The starting design is an antibody Fv modelled against strands and loops of shufflon protein B from Enterobacteriaceae.

Target: MATAQATGWRFPGATATCPTGKRVTGGGGICTSRTGYIWLTRSFPSANNSWSAACDTTEDQNGSITVYAICQ

Starting design: VH: EVQLVQSGAEVKKPGSSVKVSCKASGGTFSRGSSSWVRQAPGQGLEWMGVIYPITGTTNYAQKFQGRVTITADESTSTAYMELSSLRSEDTAVYYCARRGRVPGTRRYAWYWGQGTLVTVSS VL: NFMLTQPHSVSESPGKTVTISCTRSSGSFKGKSVQWYQQRPGSAPTTVIYDGDNRLSGVPDRFSGSIDSSSNSASLTISGLKTEDEADYYCQSFDSDLEVYVFGGGTKLTVL

This is the structural model for those sequences.
């Protein structure tokens, strides 16, 4: 399983990429903010070996995302 | 669309407290933060603080720390602002503003209450 | 933290265009963090522009918002001025370090 993390204003997003020679078979993301106002808005395979996801904080704040790619 | 209705005008003596209510209708109360903003006569807008109802998290402007308490009651869709140790310079119109979803979009903007005049005099 | 500076007053004739500036004292505007509010005499503020350049529902398309990174300022532009546009206008942004909202001092628009 591969992971990636990002912090961003309003719309944090990240891409998790599988190790060389492996392909993505699933994925997901976790959105976190200090206020609890944050929602996962995109989660998708962005390449044969990568999973991308993004959050919307809906409020004026920074938010964080951790993206997971399941690799095989 | 979000609509906000505030409690009526109040006349207070120095040293007392005031609690202003702000009832929301339209939209989902818990999905938007509520801010309080005041405006003294002939002056500009001054932000006082915010509550995020999901977690109950609050943040206050430094000027009001220790005197202001902002609360929310999700069951009644109502936010409250209490200001203590009132002085004559606290005479102002107090507005609530709530972030609400803009119809037809996934975006949020401030919607304003009608204001509550609080007069502090002896 | 930062301050938002607006001109105290602006005036222009009906049918003309006016631009109200909002200059941030430190740091840069993020493109989606500036709001504009209209307040007519005796009335509560109402949202005109949110997230830099979006009009709230029911706001005429002659109102527009923009950000100029080179001058670190936001602008509210009102074309085709009408007498009902006579009001006070406030810009607002968020200070992400202090987690507080900041208002500009307000601009009185007079339509002569």
């Amino acid at each position: 399983m591969a992971t990636a993390q990002a912090t961003g204003w309003r719309f944090p997003g990240a891409t998790a990429t599988c190790p060389t020679g492996k392909r993505v078979t699933g994925g997901g993301g976790i959105c976190t903010s200090r206020t609890g106002y944050i929602w996962l808005t995109r989660s998708f395979p962005s390449a044969n070996n990568s999973w991308s996801a993004a959050c919307d904080t809906t409020e004026d704040q920074n938010g964080s995302i951790t993206v997971y790619a399941i690799c095989q | 669309e979000v609509q906000l209705v505030q409690s009526g005008a109040e006349v207070k003596k120095p040293g007392s407290s005031v609690k202003v209510s702000c009832k929301a209708s339209g939209g989902t109360f818990s999905r938007g933060s509520s801010s309080w903003v005041r405006q003294a006569p002939g002056q500009g807008l001054e932000w006082m603080g915010v509550i995020y109802p999901i977690t109950g998290t609050t943040n206050y402007a430094q000027k009001f720390q220790g005197r202001v308490t902002i609360t929310a009651d999700e069951s009644t869709s109502t936010a409250y602002m209490e200001l203590s140790s009132l002085r004559s310079e606290d005479t102002a119109v107090y507005y609530c503003a709530r972030r609400g979803r803009v119809p037809g979009t996934r975006r949020y903007a401030w919607y304003w209450g009608q204001g509550t005049l609080v007069t502090v005099s002896s | 933290n930062f301050m938002l500076t607006q001109p105290h007053s602006v005036s222009e004739s009906p049918g003309k265009t006016v631009t109200i500036s909002c200059t941030r004292s430190s740091g840069s505007f993020k493109g989606k963090s500036v709001q504009w509010y209209q307040q007519r005499p005796g009335s509560a503020p109402t949202t005109v522009i949110y997230d830099g350049d979006n009009r709230l529902s029911g706001v005429p398309d002659r109102f527009s918002g923009s950000i100029d990174s080179s001058s670190n300022s936001a602008s509210l532009t009102i074309s085709g001025l009408k007498t009902e546009d006579e009001a006070d206008y406030y810009c607002q942004s968020f200070d992400s370090d202090l987690e507080v909202y900041v208002f500009g001092g307000g601009t009185k628009l007079t339509v002569l």

H: and L: mark the binder's heavy and light chains, and unprefixed residues are the target's. Numbering is sequential along each chain.

The first two heavy-chain binding loops sit against T35, Y37, W39 and E59, while H:R99 in the third forms salt bridges with E59 and D60. The light chain meets W9, R10, R34 and D60. Every structure and effect on binding here comes from computation, not experiment. Each design is built on and compared with the reference, the best design so far.

## Design 1

H:P53 grazes Y37, and L:F94 rests against W9 and D60. Would H:P53W with L:F94Y leave binding unaffected?

Prediction: No, binding drops sharply. No reliable pose emerges to show which mutation is responsible.

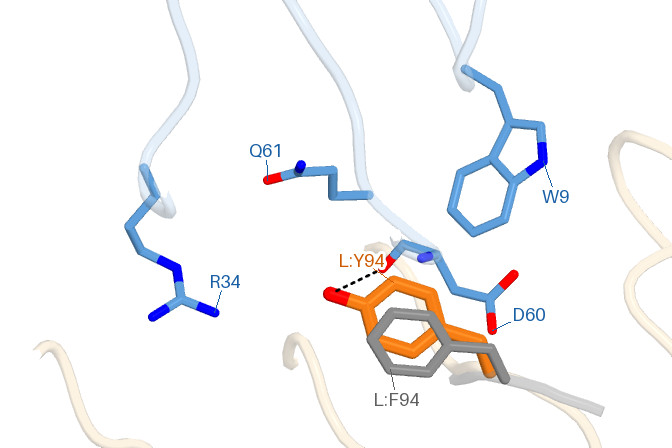
L:F94Y beside W9, R34, D60 and Q61, with the old side chain gray, the new one orange and target residues blue. Each close-up shows one of several predicted models, with close polar atoms joined by dashes; a bond that most other predictions lack is treated as absent in the text.

## Design 2

H:G32 skims Y37 and E59, L:K30 lies against W9, and L:D53 has no lasting contact. Do H:G32L, L:K30R and L:D53S affect binding?

Prediction: They seem to, as binding weakens. Leucine packs against Y37, but H:S30 loses its hydrogen bond there and arginine only brushes W9, losses that may outweigh the gain.

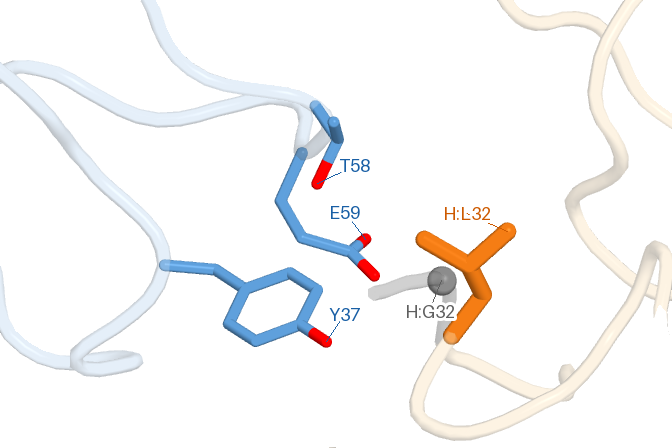
H:G32L with Y37, T58 and E59.

## Design 3

H:S33 hydrogen-bonds to E59 through backbone and side chain, and H:Y52 contacts T35, Y37 and E59. With H:S33A and H:Y52V, is binding stronger or weaker?

Prediction: Much weaker, with no dependable pose. Removing a hydroxyl and an aromatic ring probably strips support from E59.

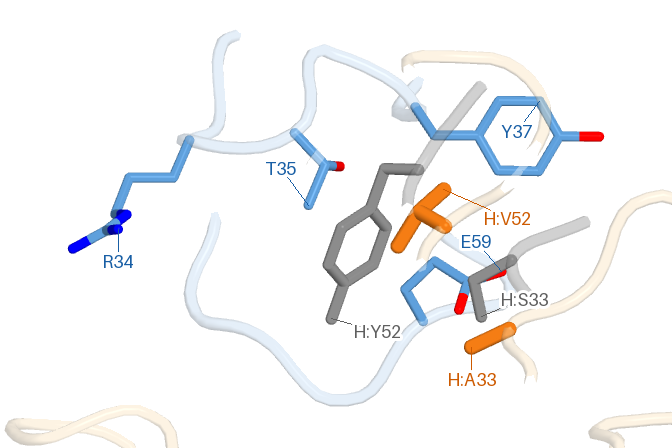
H:Y52V and H:S33A with R34, T35, Y37 and E59.

## Design 4

H:S30's backbone hydrogen-bonds to Y37, H:Y108 contacts T58, and L:D51 salt-bridges R10. Would H:S30G, H:Y108R and L:D51P raise or lower binding?

Prediction: Lower it greatly, most likely. The pose is uncertain, but removing an acid and adding a base near R10 could cause repulsion.

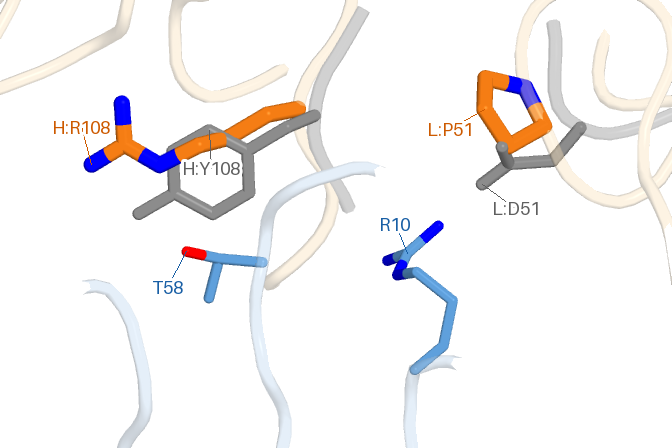
H:Y108R and L:D51P, overlaid on the reference pose, with R10 and T58.

## Design 5

H:R31 brushes Y37 and E59, H:S33 bonds to E59, and L:K30 contacts W9. What happens to binding with H:R31F, H:S33K and L:K30Y?

Prediction: It decreases steeply, leaving no trustworthy pose. Lysine may be too long for serine's place, despite complementing E59's charge.

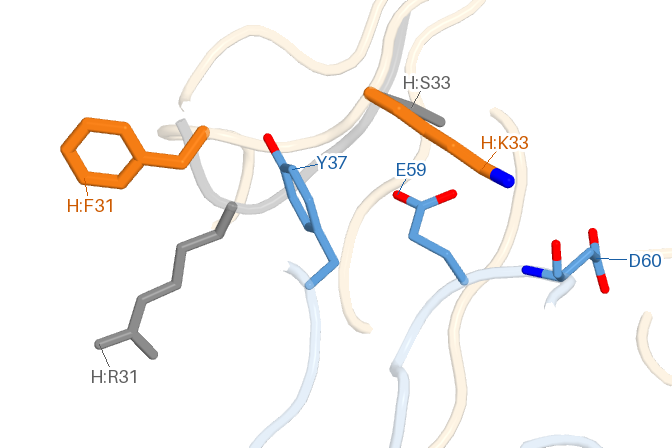
H:S33K and H:R31F, overlaid on the reference pose, with Y37, E59 and D60.

## Design 6

H:S33, L:K30 and L:D51 engage E59, W9 and R10, respectively. Would H:S33E, L:K30I and L:D51Y hurt the binder's grip?

Prediction: Yes, severely. The binder cannot be placed confidently, perhaps partly because the new glutamate repels E59.

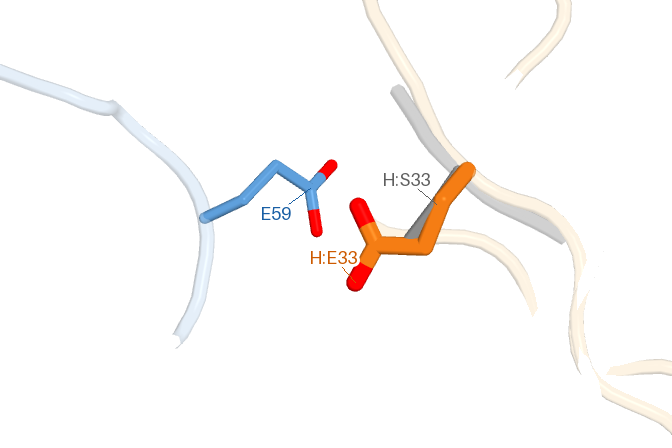
H:S33E, overlaid on the reference pose, with E59.

## Design 7

L:K30 contacts W9, L:E99 salt-bridges R34, and L:V100 has no steady partner. Is it true that L:K30E, L:E99D and L:V100A leave binding unchanged?

Prediction: No, binding rises, and this becomes the reference. L:E30 keeps the W9 contact and adds a possibly helpful hydrogen bond to N62, while L:D99 retains the salt bridge. The gain comes despite H:R107 now lying near the like-charged R10.

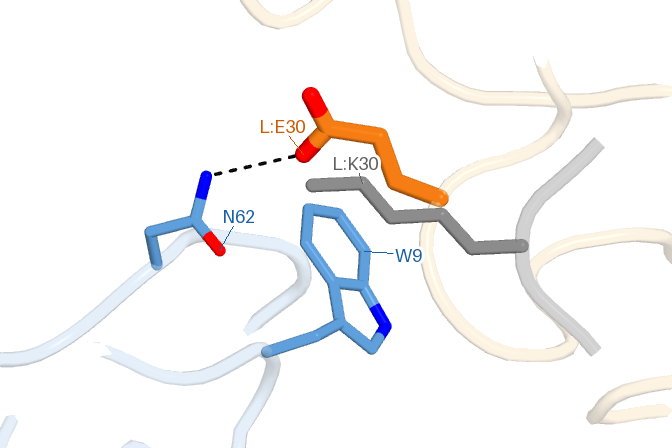
L:K30E with W9 and N62, the old binder overlaid on the new pose.

## Design 8

H:I54 now holds Y37 through packing and a backbone hydrogen bond, and L:D99 pairs with R34. Do H:I54V and L:D99Y alter binding?

Prediction: They don't appear to, so the reference stands. Valine keeps both Y37 contacts. Tyrosine lies against R34, T35 and Q61, perhaps offsetting the lost salt bridge.

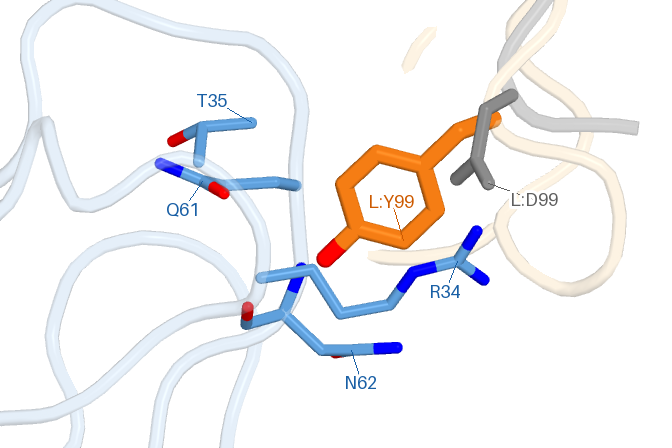
L:D99Y with R34, T35, Q61 and N62.

## Design 9

H:P53 grazes Y37, which H:I54 holds. Which word fits binding after H:P53M and H:I54W, stronger or weaker?

Prediction: Weaker. Methionine finds no stable contact. Tryptophan still meets Y37, but the backbone hydrogen bonds from H:54 and H:S30 disappear, suggesting that added bulk disturbs the fit.

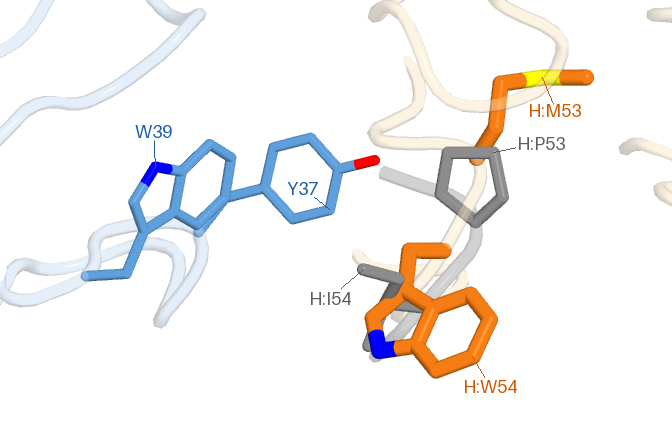
H:I54W and H:P53M with Y37 and W39.

## Design 10

H:S33 bonds to E59, and L:G31 skims W9. Relative to the reference, would H:S33G and L:G31D raise or lower binding?

Prediction: Lower it, most likely. Aspartate also just skims W9. Glycine keeps only the backbone bond to E59, suggesting that serine's hydroxyl matters.

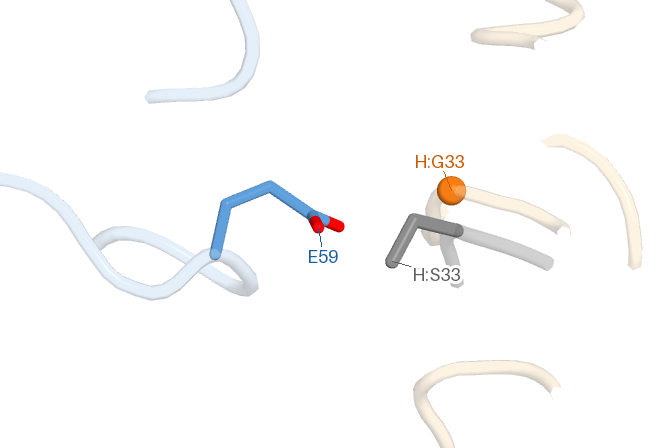
H:S33G with E59.

## Design 11

H:S33 holds E59, H:R107 rests on F11 near R10, and L:G31 grazes W9. If H:S33N, H:R107V and L:G31Y are introduced, what happens?

Prediction: Binding decreases greatly. Asparagine keeps the E59 bonds and adds packing, valine loses touch with the target, and tyrosine brushes W9 and F11. These contacts don't readily explain so large a drop.

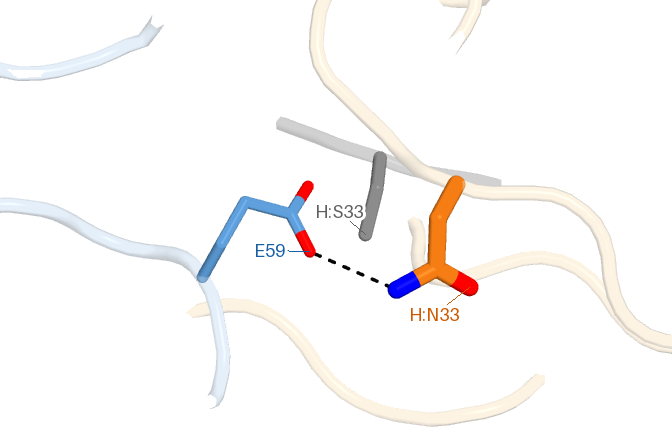
H:S33N with E59.

## Design 12

H:Y108 contacts T58, L:E30 meets W9 and N62, and L:F94 lies against W9 and D60. Would H:Y108H, L:E30I and L:F94K loosen the grip?

Prediction: No, binding should hold steady, and the reference stays. The packing survives, and lysine's hydrogen bond to the D60 backbone may balance the one lost to N62.

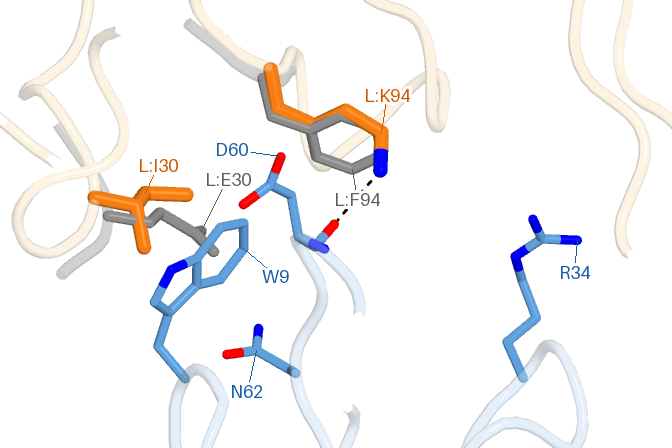
L:F94K and L:E30I with W9, R34, D60 and N62.

## Design 13

H:T28 has no lasting contact, while H:I54 holds Y37. Would binding be unaffected by H:T28S and H:I54L?

Prediction: No, it rises, making this the reference. Serine stays unengaged, and leucine keeps the packing and backbone bond. Leucine may fit Y37 better, but the unchanged contacts leave the gain unexplained.

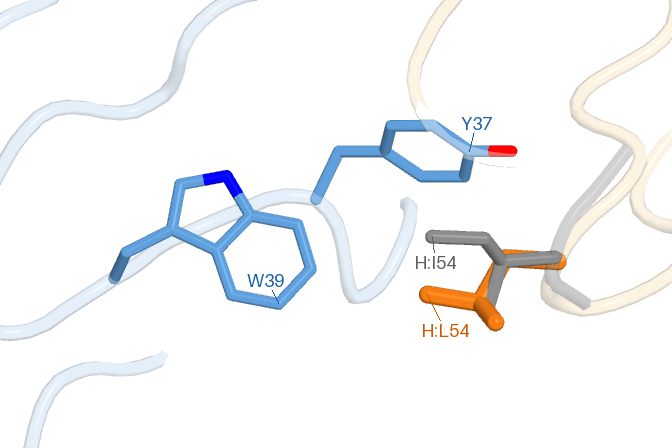
H:I54L with Y37 and W39.

## Design 14

In this reference, L:E30 rests on W9 and L:D99 salt-bridges R34. Do L:E30R and L:D99E make a difference?

Prediction: Apparently so, as binding weakens. The salt bridge persists, but arginine only grazes W9 and N62. As in design 2, poorer W9 packing is a plausible cause.

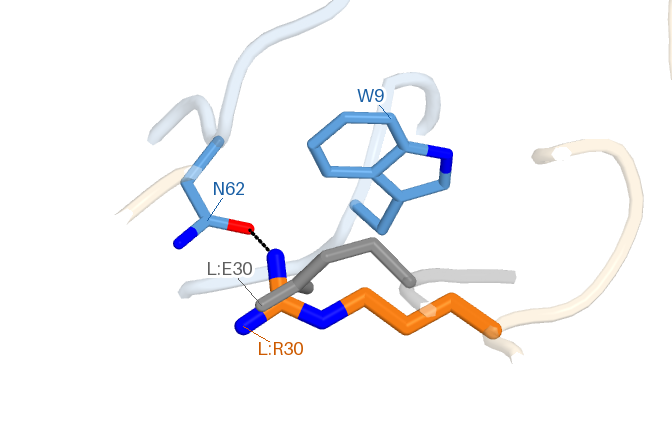
L:E30R with W9 and N62.

## Design 15

H:S33 bonds to E59, L:E30 contacts W9, and L:F94 meets W9 and D60. Is binding stronger or weaker with H:S33Q, L:E30D and L:F94E?

Prediction: Far weaker, without a reliable pose. Glutamine may crowd E59, and glutamate may repel D60.

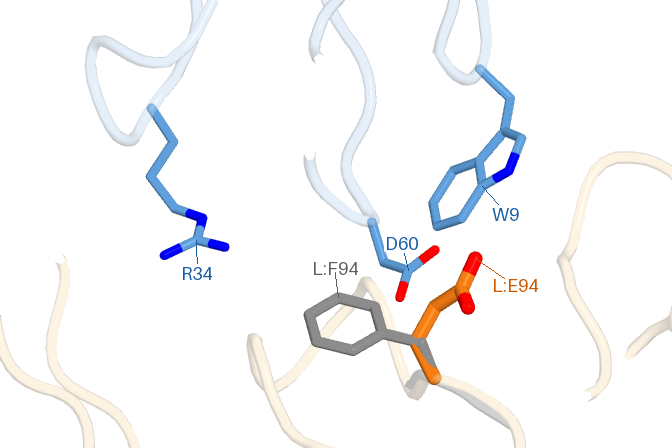
L:F94E, overlaid on the reference pose, with W9, R34 and D60.

## Design 16

H:G32 skims Y37 and E59, and H:T57 has no steady partner. Should H:G32N and H:T57I raise or lower binding?

Prediction: Raise it, most likely, and this becomes the reference. Asparagine hydrogen-bonds to E59 and the T58 backbone, while isoleucine packs against T35. Elsewhere, H:T55 settles against G36 and Y37, and H:R106's backbone bonds to R10. Together these plausibly outweigh the loss of L:D51's salt bridge to R10.

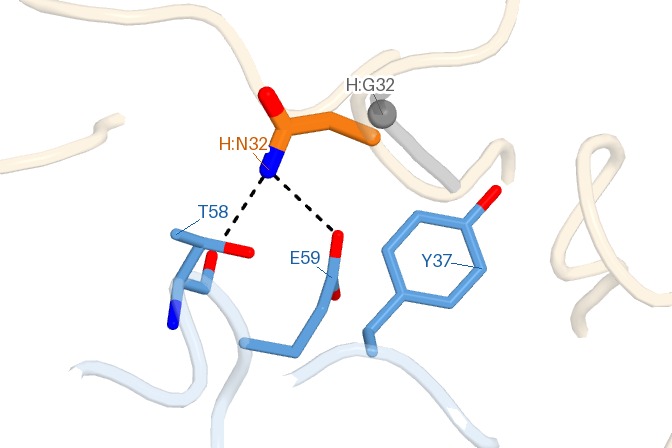
H:G32N with Y37, T58 and E59.

## Design 17

H:S30's backbone bonds to Y37, while H:T55 contacts G36 and Y37 and hydrogen-bonds to the T35 backbone. What happens to binding with H:S30G and H:T55W?

Prediction: It decreases. Glycine keeps the Y37 bond and tryptophan the packing, but the T35 bond is gone, suggesting a role for threonine's hydroxyl.

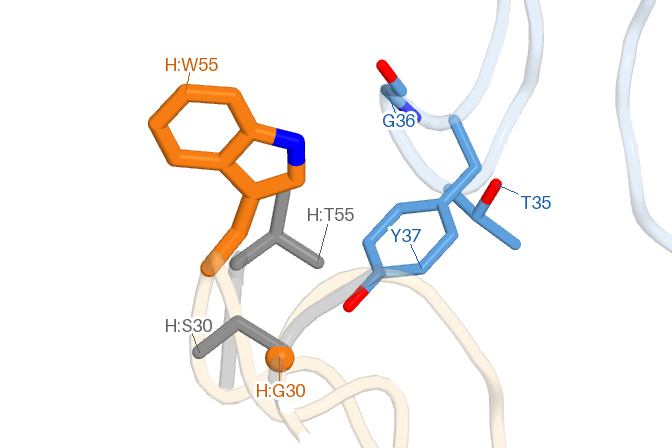
H:T55W and H:S30G with T35, G36 and Y37.

## What the target asks of a binder

Design 16 is the best overall, with predicted binding far better than the start. It carries H:T28S, H:G32N, H:I54L, H:T57I, L:K30E, L:E99D and L:V100A.

Final design: VH: EVQLVQSGAEVKKPGSSVKVSCKASGGSFSRNSSSWVRQAPGQGLEWMGVIYPLTGITNYAQKFQGRVTITADESTSTAYMELSSLRSEDTAVYYCARRGRVPGTRRYAWYWGQGTLVTVSS VL: NFMLTQPHSVSESPGKTVTISCTRSSGSFEGKSVQWYQQRPGSAPTTVIYDGDNRLSGVPDRFSGSIDSSSNSASLTISGLKTEDEADYYCQSFDSDLDAYVFGGGTKLTVL

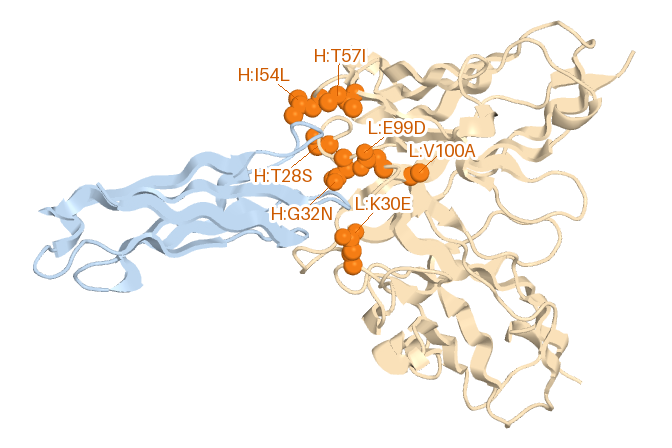
The final complex, with the target pale blue, the binder pale orange and side chains that differ from the start as orange spheres.

Because mutations always come in groups, preferences at single positions are inferences. Around T58, E59 and D60, the predictions favor hydrogen-bond donors and a complementary charge: H:N32, H:S33, H:R99 and L:Y101. Along T35 to Y37, they favor aromatic H:Y52, medium-sized aliphatic side chains at H:54 and H:57, and the small hydroxyl-bearing H:T55. H:Y52 is changed only alongside H:S33, and H:R99 and L:Y101 never, so their case rests mainly on modelled contacts.

W9 appears to want close packing from L:30 and L:94, supplied here by glutamate and phenylalanine, while R34 accepts an acid or tyrosine at L:99. The predictions disfavor replacing H:S33, adding bulk like tryptophan's at H:53 to H:55, putting arginine at L:30, and placing acids directly against E59 or D60.